Client: The target is the pyrimidine/purine nucleoside phosphorylase of Sulfurimonas denitrificans. What kind of site does it offer a binder?

Consultant: A surface made mostly of strands, with adjoining loops, where small polar side chains lie among aromatic and charged ones. All the structures and binding effects we discuss are computed, and it would take experiments to confirm them.

Client: Here is the target sequence: MTKFENVTVVKKANIYDGGKVTSRTVEFADGTRKTLGIMMPGEYTFNTAEAEIMEMMSGELDIRLPNEDWKTLNTPESFNVPANSSFDLKIRTVTDYCCSYIK

And here is the starting design, a 92-residue minibinder: GALVAAALAFFAVTPSDEEEAAAATEKQKELYALAYELLKERGFSDEQLEEFRQKQGGNFREQTKRYADDPEKFRRWAERSVRGGKNGEYDH

The first step is N59A+E62N. What happens?

Consultant: The pair is expected to hurt. Both positions lie in binder helix 4. Asn59 rests against target Ser85 and hydrogen-bonds to it and to Ser86, while the binder's Glu62 has no steady partner. Alanine cannot make those side-chain bonds, which may matter, but the variant has no reliable placement on the target and the two effects cannot be separated. The start remains the running best.

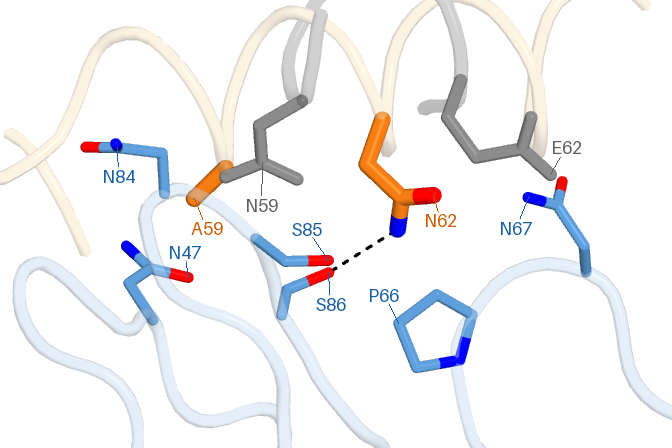
N59A+E62N near target Asn47, Pro66, Asn67, Asn84, Ser85 and Ser86, with old side chains in gray, new ones in orange and target residues in blue. Dashes in these pictures mark polar contacts in a single prediction; a bond that most other predictions lack is treated as absent in the text.

Client: What about R66D alone?

Consultant: That design is predicted to bind far worse and is dropped. Arg66, in binder helix 4, forms a salt bridge with target Asp88 and a hydrogen bond to the Glu68 backbone, despite lying against the target's positive Arg64. The new arrangement is uncertain, but aspartate probably turns the attraction to Asp88 into repulsion.

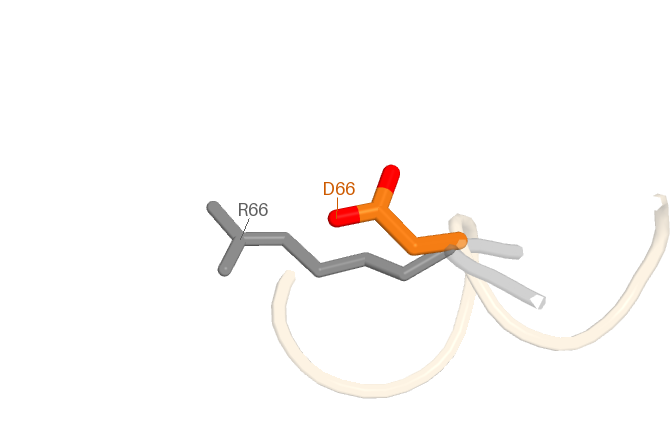
Close-up of R66D, with the old binder laid onto the new pose.

Client: How does Q56N+R80N+S81Q fare?

Consultant: It is expected to hurt badly, so the start stays. Binder Gln56, in helix 4, hydrogen-bonds to target Asn84 and the Thr48 backbone. In binder helix 5, Arg80 pairs with target Asp17 and bonds to the Thr45 backbone, while Ser81 bonds to target Asn47. Losing the arginine's charge is a plausible cause, though with three substitutions and no dependable pose, none can be singled out.

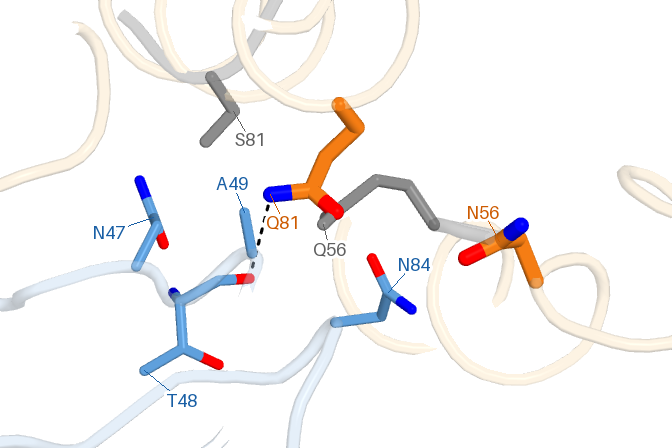
Q56N and S81Q with target Asn47, Thr48, Ala49 and Asn84.

Client: And K55G+N59H+W77N?

Consultant: This one is predicted to bind much worse and is set aside. Glycine removes the binder's Lys55 side chain, which leans on target Asn84, and histidine puts a ring where Asn59 meets the target serines. In binder helix 5, Trp77 covers target Thr45 and Asn47 and hydrogen-bonds to the latter; asparagine offers far less surface. Any of these could explain why the variant finds no clear position.

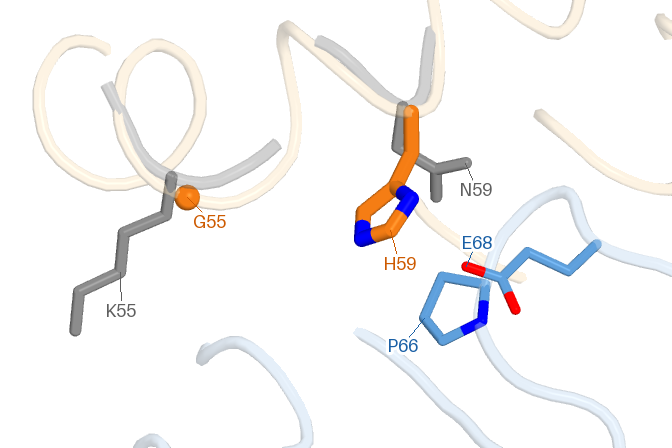
N59H and K55G with target Pro66 and Glu68, the old binder overlaid on the new pose.

Client: What does K55R+Q56L+E62T do?

Consultant: These helix 4 substitutions are expected to hurt a great deal and are not kept. Arginine preserves the charge at binder position 55, but leucine cannot reproduce Gln56's hydrogen bonds to target Thr48 and Asn84. Leaving those polar groups unpaired may be costly, although the modelled complex is too uncertain to show it.

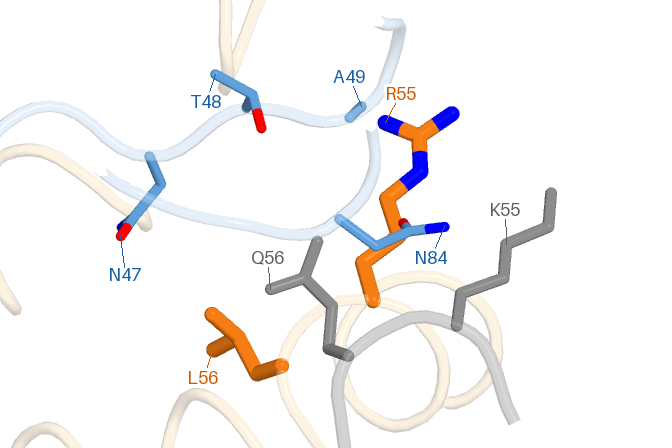
Q56L and K55R beside target Asn47, Thr48, Ala49 and Asn84.

Client: What about G84Q?

Consultant: It is predicted to bind far better, and becomes the running best. Gly84, in binder helix 5, has no stable contact, whereas glutamine reaches target Asn47 and hydrogen-bonds to it. Two amides suit each other because each can donate and accept. Replacing a flexible glycine may also steady the helix.

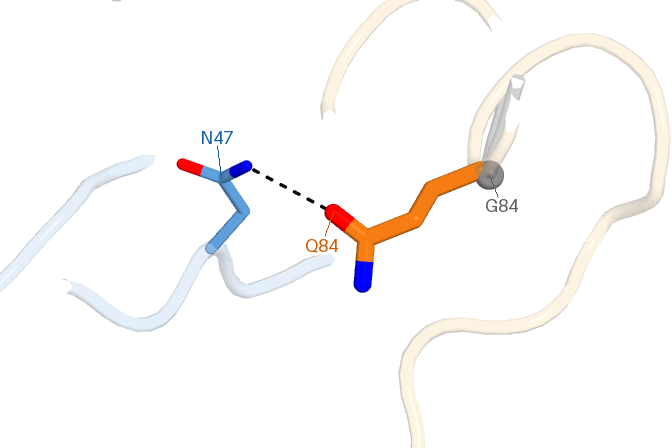
G84Q with target Asn47.

Client: On that background, how does A2L+T25S+N59A do?

Consultant: The combination is expected to hurt, so it is left behind. Binder positions 2, in helix 1, and 25, in a loop, make no lasting target contact before or after. Ala59 sits against target Asn47 and Ser85 but gives up the hydrogen bonds to Ser85 and Ser86. Meanwhile, binder Gln56 trades its bond to target Thr48 for new ones to Asn47 and Asn84. The lost serine bonds may contribute, but so may effects of the other substitutions on the fold.

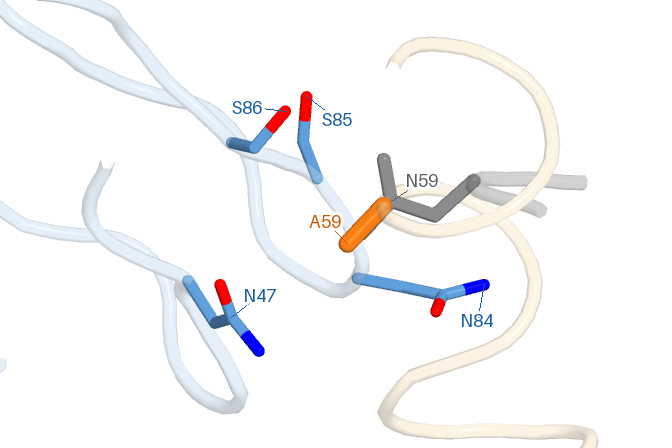
N59A among target Asn47, Asn84, Ser85 and Ser86.

Client: The next step is N59L+Q84Y+H92T.

Consultant: That is predicted to bind far worse, and the running best is unchanged. It replaces the binder amides facing the target serines and Asn47, along with the binder's terminal loop residue, His92. That histidine nestles against target Phe46 and Glu52 and hydrogen-bonds to the glutamate, while its backbone bonds to target Ser23, Thr35, Tyr97 and Tyr101. Threonine may be too short to stand in, but no trustworthy pose emerges to help divide the blame.

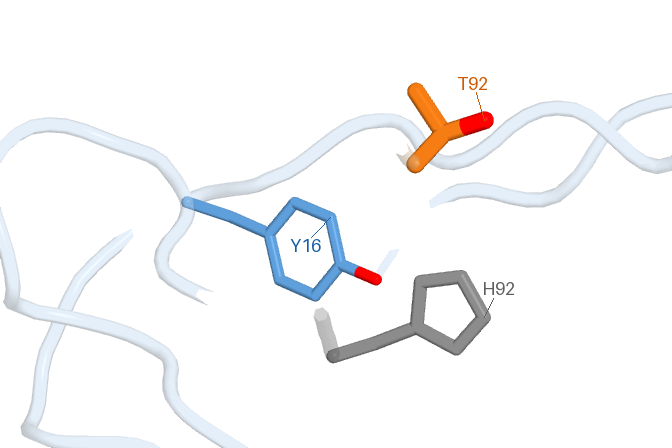
H92T with target Tyr16, the old binder superimposed on the new pose.

Client: And N59A+R76K+W77Y?

Consultant: This set is expected to help slightly, and all three substitutions carry forward. Binder Tyr77 keeps tryptophan's packing against target Thr45 and Asn47 and the hydrogen bond to Asn47, as befits another aromatic with a polar group. Its neighbour at 76 has no steady contact either way. Binder Ala59 loses the serine bonds and touches target Asn47, binder Gln56 shifts from target Thr48 to Asn47, and binder Glu62 gains contact with target Pro66. Since N59A also appears in two losing steps, alanine seems tolerable in this company, but it cannot be credited with the gain.

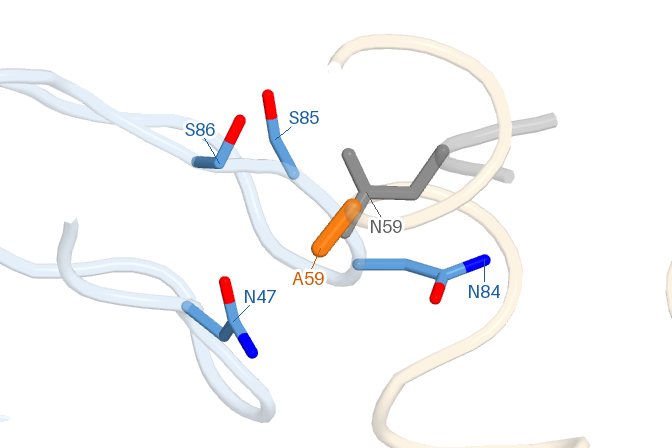
N59A with target Asn47, Asn84, Ser85 and Ser86.

Client: What comes of E62N+R80K?

Consultant: It is predicted to bind worse and is discarded. In the running best, Glu62 lies against target Pro66 and Ser85 and hydrogen-bonds to Ser85 and Ser86. The shorter asparagine still bonds to both serines, but loses the packing and the bond to the Ser86 backbone. Binder Lys80 retains the salt bridge to target Asp17 without arginine's bond to the Thr45 backbone. Target Asp88 also loses its links to binder Gln63 and Arg66. Similar polarity or charge is apparently not enough for this pair.

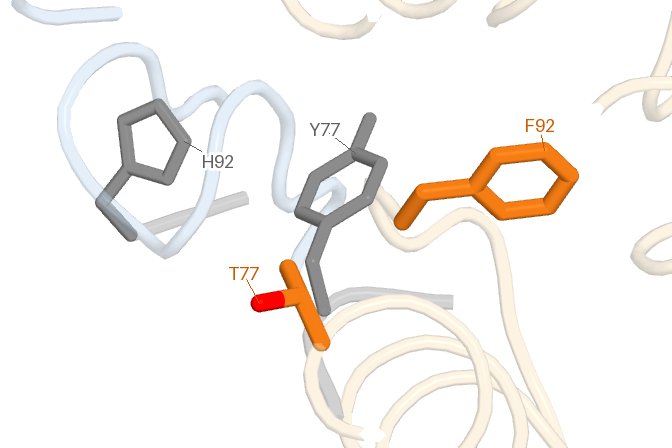
E62N near target Pro66, Asn84, Ser85 and Ser86.

Client: How about K55R+E62A?

Consultant: The pair is expected to hurt severely and is not adopted. Binder Ala62 only grazes target Asn84, with the serine bonds gone. Binder Lys55 rests on target Ala49, whereas Arg55 brings its positive charge near target Arg33. Binder Gly58 and Gln63 lose contacts too, and new ones, such as binder Gln84 with target Tyr16, do not appear to compensate. Both repulsion and lost hydrogen bonds could be at work.

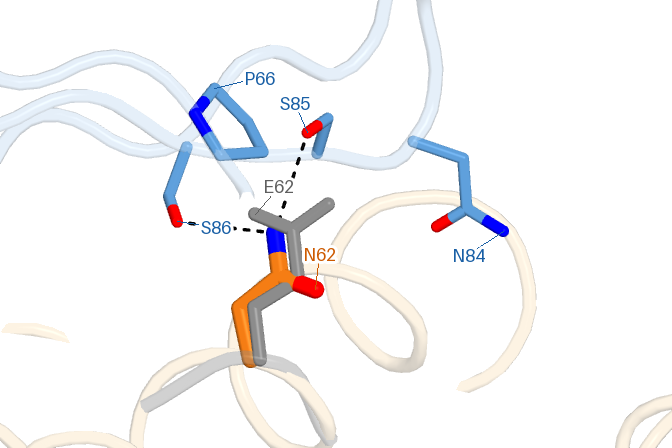
E62A with target Pro66, Asn84, Ser85 and Ser86.

Client: What does G58S do?

Consultant: With serine there, the design is predicted to bind worse, so glycine stays. Gly58, in binder helix 4, hydrogen-bonds through its backbone to target Asn84, while Ser58 holds no steady contact. Its binder neighbours rearrange, with Gln56 and Ala59 no longer packed against target Asn47 and Lys55 moving from target Ala49 to Asn84. Even a small side chain may disturb this close approach.

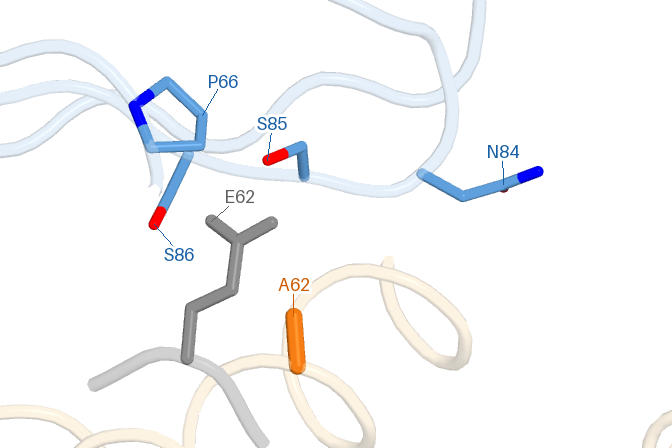
E62A, from the preceding step, near target Pro66, Asn84, Ser85 and Ser86.



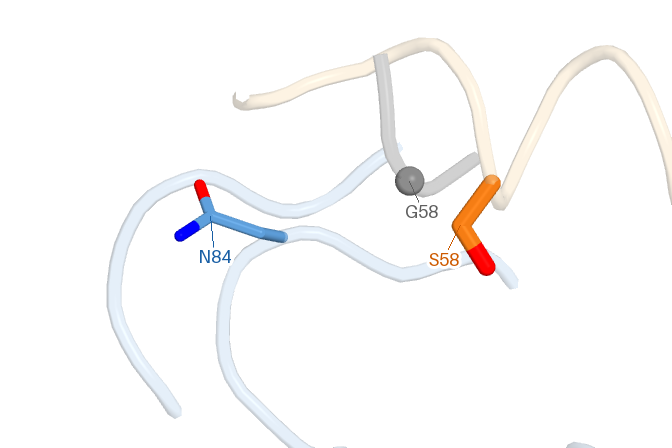
G58S beside target Asn84.

Client: And A23Q+Q56N?

Consultant: This pair is expected to help, and is kept. Position 23, in binder helix 2, has no steady target contact in either form. Binder Asn56 touches and hydrogen-bonds to target Asn47 just as glutamine does, so the contacts do not explain the gain. Q56N also belongs to an earlier set that fares badly, a reminder that a losing combination does not rule out each member.

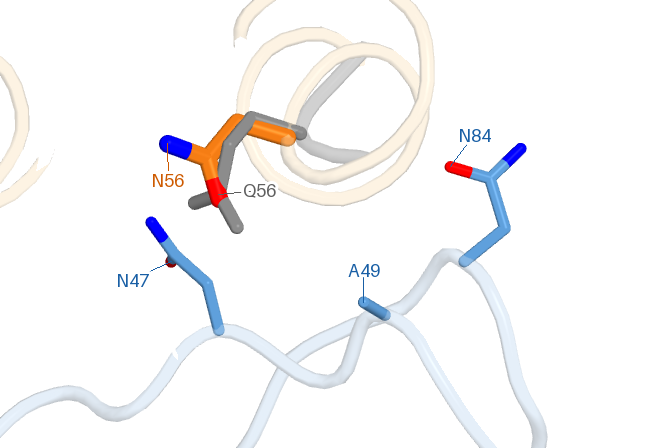
Q56N with target Asn47, Ala49 and Asn84.

Client: Which design comes out best overall?

Consultant: The one carrying A23Q+Q56N+N59A+R76K+W77Y+G84Q. It is predicted to bind far better than the start, with a confidently modelled interface. Its sequence is: GALVAAALAFFAVTPSDEEEAAQATEKQKELYALAYELLKERGFSDEQLEEFRQKNGGAFREQTKRYADDPEKFRKYAERSVRQGKNGEYDH

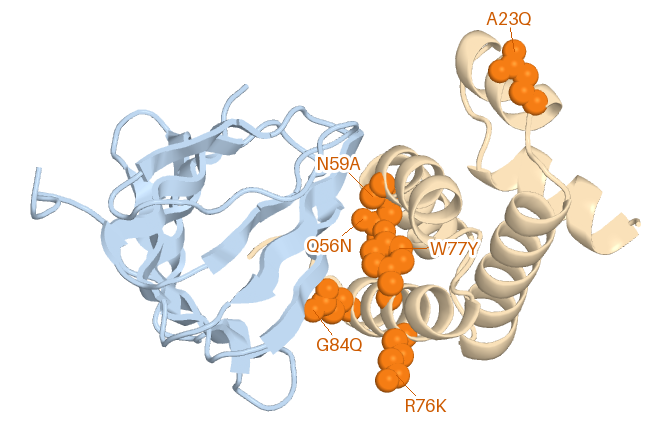
The whole final complex, with the target in pale blue, the binder in pale orange and side chains that differ from the start as orange spheres.

Client: So what does this target want from a binder?

Consultant: The predictions favor surrounding target Asn47 with binder partners: an amide at 56, alanine at 59, serine at 81 and a hydrogen-bonding aromatic at 77. Glutamine at binder position 84 gives the clearest single gain, although its bond to Asn47 is not among the final contacts, so helix support may be part of its value.

Elsewhere on the binder, they favor glycine at 58 beside target Asn84, glutamate at 62 for target Ser85 and Ser86, glutamine at 63 and arginine at 66 for target Asp88, and arginine at 80 for target Asp17. The binder's tail keeps Asp91 paired with target Arg33, and His92 against target Phe46 and Glu52.

They argue most directly against aspartate at 66 and serine at 58. With less certainty, since these come in combinations, they also discourage shortening Glu62, putting arginine at 55 or a small polar residue at 77, and replacing Arg80 or His92.